Client: The target is small ribosomal subunit protein bS6 from Conexibacter: MAELTPIYDLMILLQTSIDDERRAQIRADVEQTIADHAGQIELTQEWGVRPLAYEIDHVRDAEYNLLQFSGPAELVEALSYNLKIADGVMRHRIIKVAPGAQTPLEPPAGAIDAPAEAAEPVA

The starting binder is a nanobody: QLQLVESGGGLVQAGGSLRLSCTASGSSNSMGWFRQGPGKEREFVAVINLADGITYYVDSVKGRFTISRDNAKNTLYLQMNSLKSEDTAVYYCAAFVRVGGFVATYWGKGTRVTVSS

The two are predicted to dock like this:
Amino acid sequence: MAELTPIYDLMILLQTSIDDERRAQIRADVEQTIADHAGQIELTQEWGVRPLAYEIDHVRDAEYNLLQFSGPAELVEALSYNLKIADGVMRHRIIKVAPGAQTPLEPPAGAIDAPAEAAEPVA
Amino acid sequence: QLQLVESGGGLVQAGGSLRLSCTASGSSNSMGWFRQGPGKEREFVAVINLADGITYYVDSVKGRFTISRDNAKNTLYLQMNSLKSEDTAVYYCAAFVRVGGFVATYWGKGTRVTVSS
């Protein structure tokens, strides 16, 4: 007996004003919700803190997280609801992955160069 | 077509242990255990990602159940300790295979576990 479920990309923007432990808990809760609804996690990527293209509530950056998952429509509804009301989640977006395309997303270049800016030499 | 064969179910006293097994006829991306109790809907129990070994459990079994895989035998296990009457159910093995833009889920026939008090 085989059942087919679509694969989705979930992008989550987390507030940088909350501590690392709270952000990690939000990510863990998402993963657990997927498992609880018979979904599967295909890929996770933490893209780090990045500037927002547009200011949100006077905030100019967010922690960007990608999670690719599969599951029934009820899972998508549960994730959307949970993330909409979750304290610490600025934005989220769930988009169905195009049929036939299963390429893992690569982390964006430059996400890890913050220490170089802090150590900029004086002329 | 992926074939899944469960075994290891039976009658056990509360507080006891059982180990369930599931042999798969082919490869998959993840495997898991689900269960259906009397008058209840099928519910998630545990899952393991076969590439990285990451596991998830439903809250009610955390600390009591352990999912594991023997790659050499292509066999999935569920070690169930400290069993309670509410664990009584038919336990189903599931395998998850990525196929294009979808994940296909294959189910076994199930193995019955009865926990008596």

Where do they meet?

Consultant: At the target's N-terminal stretch up to Ile7, a helix bearing Glu31 and Ala35, and strand residues including Gln40, Glu42, Gln68 and Ser70. The binder's CDR3 loop pairs backbone to backbone with the N-terminal strand, while binder Phe44 and Tyr56 lie against the helix. Numbering is sequential along each chain, not by an antibody scheme. All structures and outcomes here are computed predictions, unverified by measurement.

Client: With the starting design as the template, what does Y106V do?

Consultant: It gives a far poorer predicted binder. Binder Tyr106, at the end of CDR3, rests against target Ala2. With valine, the nanobody has no reliable placement on the target, so new contacts cannot be described. A short, branched side chain may fail to cover what the ring covers.

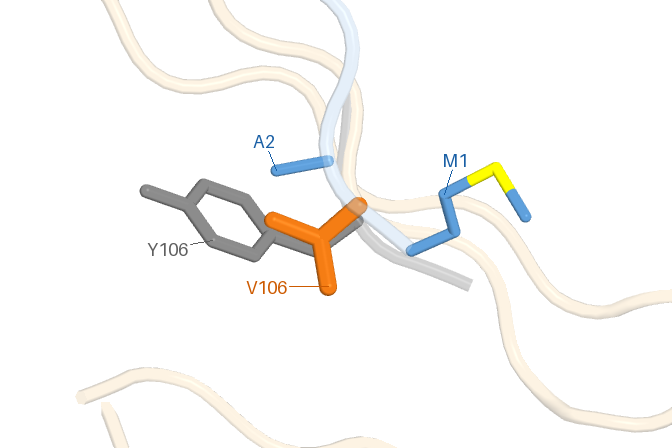
Y106V beside target Met1 and Ala2, with the old side chain gray, the new one orange and target residues blue. Only one of the repeated predictions is pictured each time, with dashes for its possible hydrogen bonds; only those that persist from model to model count as bonds in the text.

Client: And Y106L at the same position?

Consultant: The predicted effect is again strongly negative. The tyrosine's contact with target Ala2 gives way to an uncertain binding arrangement. Leucine reaches further than valine and is also hydrophobic, which suggests that hydrophobicity alone cannot replace the tyrosine.

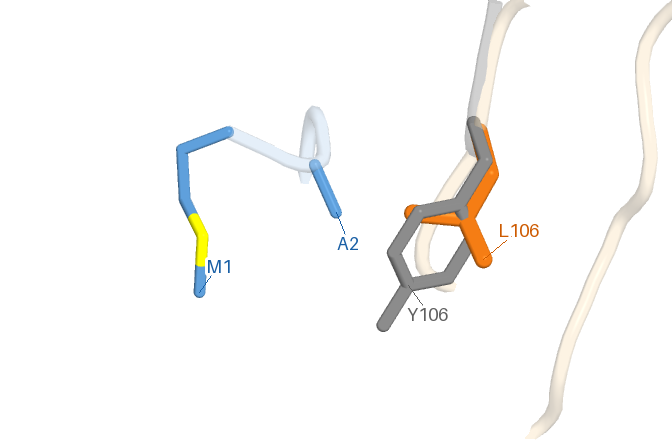
Y106L with target Met1 and Ala2.

Client: What about R98L?

Consultant: This mutant is a much poorer predicted binder. In CDR3, binder Arg98 lies against target Ile7, forms a salt bridge with Glu42 and hydrogen-bonds to Gln68. Leucine could in principle supply the nonpolar contact but neither polar one, which may be why the mutant finds no dependable fit.

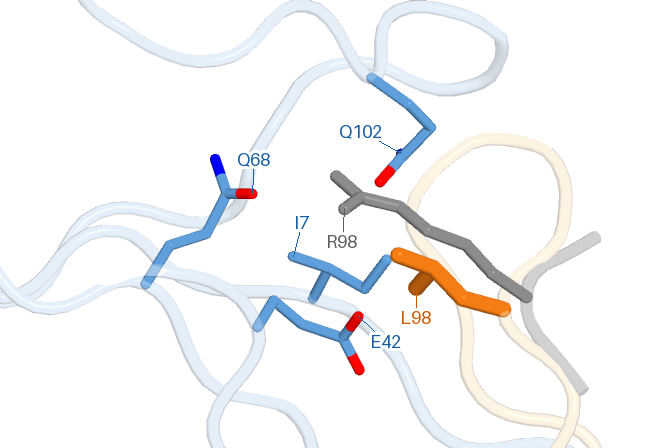
R98L laid onto the template's pose, with target Ile7, Glu42 and Gln68.

Client: How does Y56K/A104R fare?

Consultant: Its predicted effect is strongly negative. Binder Tyr56, just past the CDR2 loop, hydrogen-bonds to target Glu31 and nestles against Glu31, Ala35 and Ile41. Binder Ala104 in CDR3 only grazes target Glu3 and Leu4. Positive charges near glutamates might seem suitable, yet the mutant cannot be placed with confidence. Losing the ring is a plausible cause, but this mutant cannot separate the two changes.

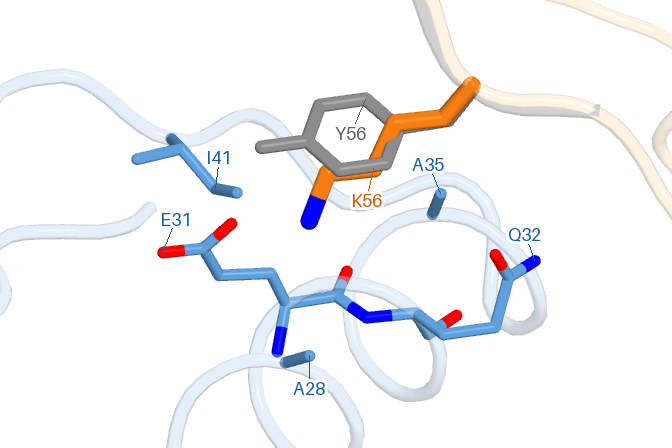
Y56K overlaid on the template's pose, with target Glu31, Gln32, Ala35 and Ile41.

Client: What happens with T105R?

Consultant: It is a poorer predicted binder. Binder Thr105 pairs its backbone with that of target Glu3, whereas the arginine's contacts are uncertain. Arginine has the same backbone groups, so that bond does not explain the result. Perhaps threonine, being beta-branched, helps keep this part of CDR3 extended.

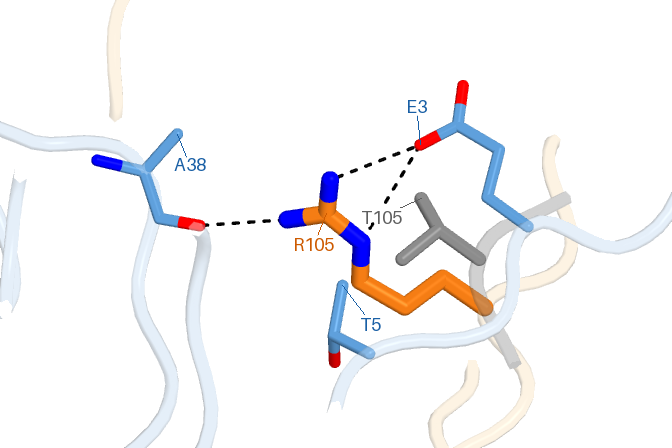
T105R with target Glu3, Thr5 and Ala38.

Client: And Y56N?

Consultant: The predicted effect is large and negative. Asparagine can form hydrogen bonds, but it is probably too short to reach target Glu31 while covering Ala35 and Ile41 as the tyrosine does. No convincing complex emerges, and here the loss belongs to binder position 56 alone.

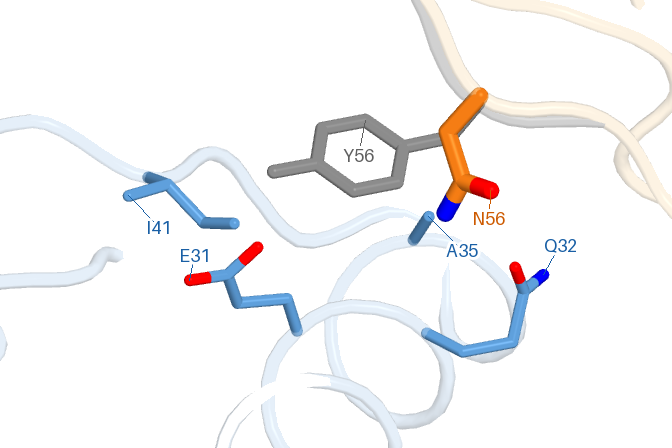
Y56N superimposed on the template's pose, with target Glu31, Gln32, Ala35 and Ile41.

Client: What does N49M do?

Consultant: It makes a poorer predicted binder. Binder Asn49, in CDR2, only brushes target Ile41, and where the methionine would sit is unresolved. So faint a contact explains little, though a longer, nonpolar side chain may be hard to accommodate there.

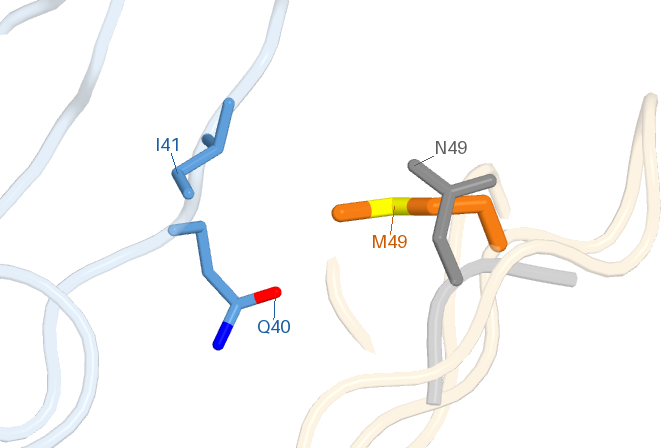
N49M beside target Gln40 and Ile41.

Client: How about R98Q/V103W?

Consultant: Together they give a far poorer predicted binder. In the template, binder Val103 pairs its backbone with target Thr5 and fits against Ile7 and Ser70, so tryptophan may crowd that spot. Glutamine removes the charge that binder Arg98 offers target Glu42. Either change, or both, could account for the lack of a settled binding mode.

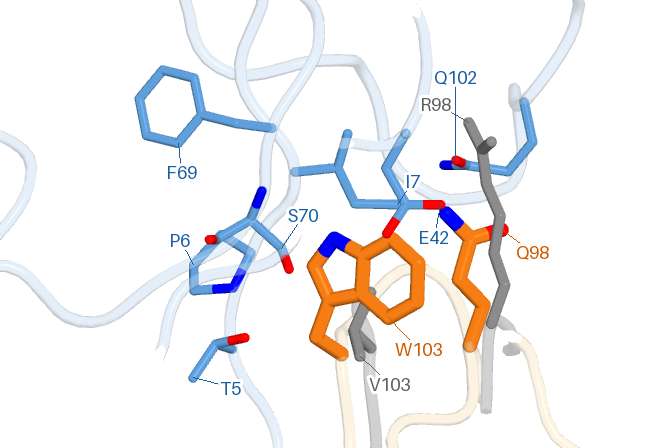
R98Q/V103W laid onto the template's pose, with target Thr5, Ile7, Glu42 and Ser70.

Client: What is the effect of A104M?

Consultant: The predicted effect is strongly negative. Binder Ala104 has only a glancing contact with target Glu3 and Leu4, yet methionine leaves the complex poorly defined. The contacts give no clear reason. One inference is that a lightly touching residue need not have spare room around it.

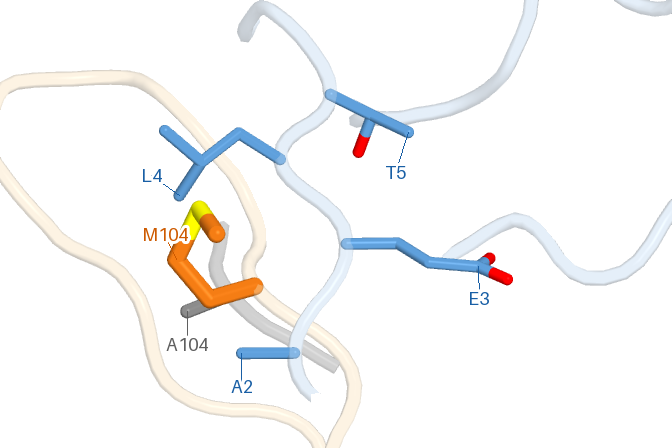
A104M overlaid on the template's pose, with target Ala2, Glu3, Leu4 and Thr5.

Client: And F102W/Y106L?

Consultant: That mutant is a much poorer predicted binder. Binder Phe102 lies along target Leu4, Thr5 and Pro6, and binder Tyr106 meets target Ala2; neither replacement can be reliably located. Because Y106L alone already causes a large predicted loss, this says little about tryptophan at 102.

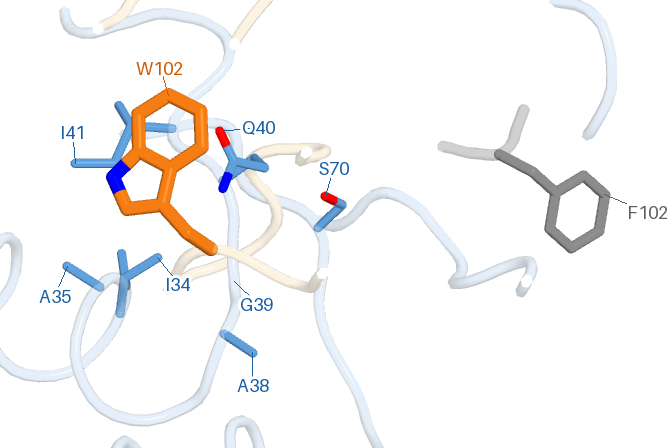
F102W superimposed on the template's pose, with target residues including Ala35, Ala38, Gln40 and Ile41.

Client: What about V103T?

Consultant: It is a better predicted binder and becomes the template. Binder Thr103 keeps the backbone bond to target Thr5. Where valine leans on target Ile7 and Ser70, threonine hydrogen-bonds to Glu42 and Ser70. It has nearly valine's shape, with a hydroxyl in place of a methyl, so it probably satisfies these polar neighbours without needing more room. In this template, binder Arg98 no longer forms its salt bridge with target Glu42.

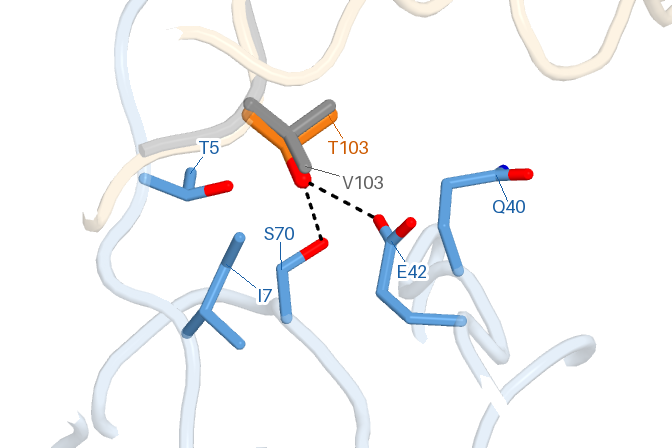
V103T with target Thr5, Ile7, Glu42 and Ser70.

Client: With Thr103 carried forward, what does R98L/Y106W do?

Consultant: The predicted effect is large and negative. The template's Arg98 still contacts target Ile7 and hydrogen-bonds to Gln68, and its Tyr106 still meets target Ala2. The mutant has no trustworthy placement. R98L is damaging in the starting design and may be enough here, so tryptophan at 106 cannot be judged separately.

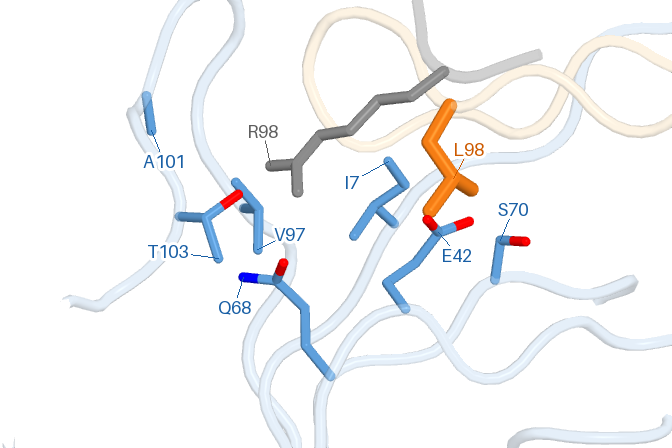
R98L laid onto the template's pose, with target Ile7, Glu42, Gln68 and Ser70.

Client: How does V47T compare?

Consultant: The predicted effect is neutral, and the template keeps valine. Binder Val47, at the start of CDR2, just skims target Gln40, and threonine does the same. This is the same chemical swap as at binder position 103, but here the hydroxyl gains no hydrogen bond to the target, which probably explains the difference.

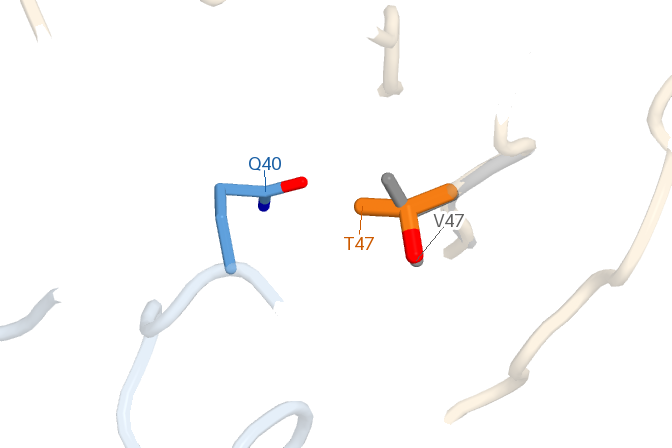
V47T beside target Gln40.

Client: And R98S?

Consultant: It yields a far poorer predicted binder, with no clear position on the target. Serine is polar but probably too short to lie along target Ile7 and reach Gln68. Since this template already lacks the salt bridge, arginine's value seems to go beyond that pairing, perhaps to its length and hydrogen-bonding tip.

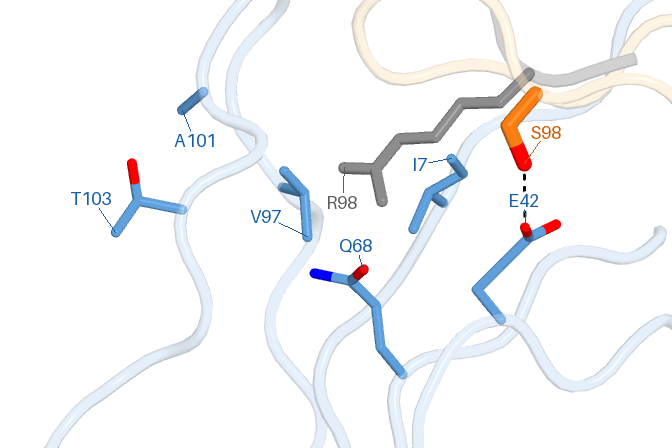
R98S with target Ile7, Glu42 and Gln68.

Client: What happens with Y56S?

Consultant: The predicted effect is strongly negative. Serine keeps a hydroxyl but drops the ring that carries it out to target Glu31 and covers Ala35 and Ile41, and the complex becomes uncertain. As with asparagine, a polar group alone appears insufficient.

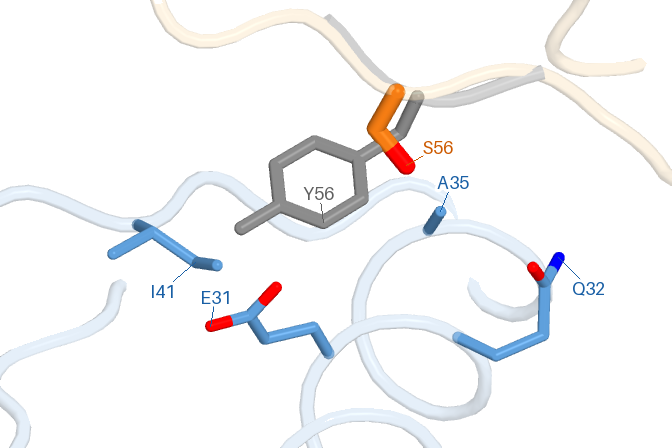
Y56S with target Glu31, Gln32, Ala35 and Ile41.

Client: How about D52S/I54K?

Consultant: This mutant is a better predicted binder, and both changes join the template. In CDR2, neither binder Asp52 nor Ile54 has a lasting contact with the target. Ser52 has none either, but Lys54 forms a salt bridge with target Glu31. That bridge is a plausible contributor, and removing a negative charge near an acidic surface may also help. Neither change appears alone, so the credit cannot be assigned.

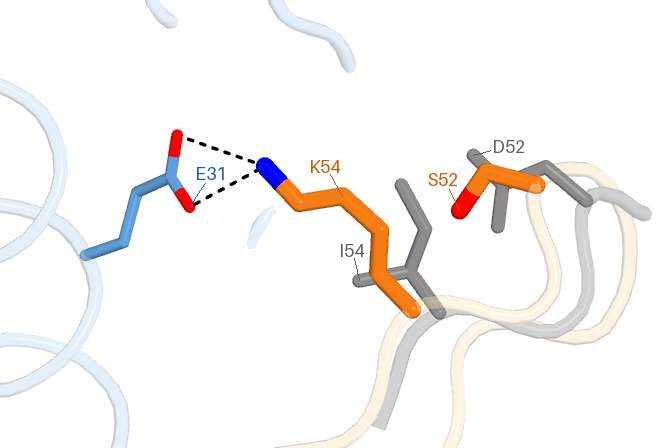
D52S/I54K with target Glu31.

Client: Which design comes out best overall?

Consultant: The one carrying D52S/I54K/V103T: QLQLVESGGGLVQAGGSLRLSCTASGSSNSMGWFRQGPGKEREFVAVINLASGKTYYVDSVKGRFTISRDNAKNTLYLQMNSLKSEDTAVYYCAAFVRVGGFTATYWGKGTRVTVSS

It is a far better predicted binder than the start, although confidence in its modelled interface is only moderate. Some unchanged residues also shift their contacts. Binder Asn49 hydrogen-bonds to the backbone of target Ile41 and binder Trp107 to target Glu3, while the starting bond between binder Ser30 and target Gln40 is absent.

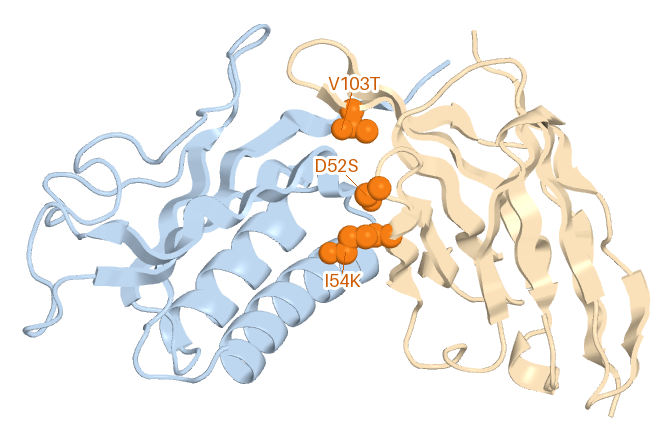
The whole final complex, with the target pale blue, the binder pale orange and the side chains changed by D52S/I54K/V103T as orange spheres.

Client: So what does this target want from a binder?

Consultant: The predictions favor a CDR3 that runs along the target's N-terminal strand, held by backbone bonds from binder Gly101, Thr103 and Thr105, with the rings of Phe102 and Tyr106 resting on that stretch. They favor a long arginine at binder 98 to span target Ile7 and Gln68, and a compact, hydroxyl-bearing threonine at 103 for target Glu42 and Ser70. At the helix, they favor binder Tyr56, offering both ring and hydroxyl, and Lys54 near target Glu31, accompanied by binder Ser52.

They disfavor small polar residues at binder 56, leucine or serine at 98, valine or leucine at 106, methionine at 49 or 104, and arginine at 105. Overall, the predictions favor keeping the aromatic contacts and strand pairing intact while adding polar partners for the target's glutamates where they fit.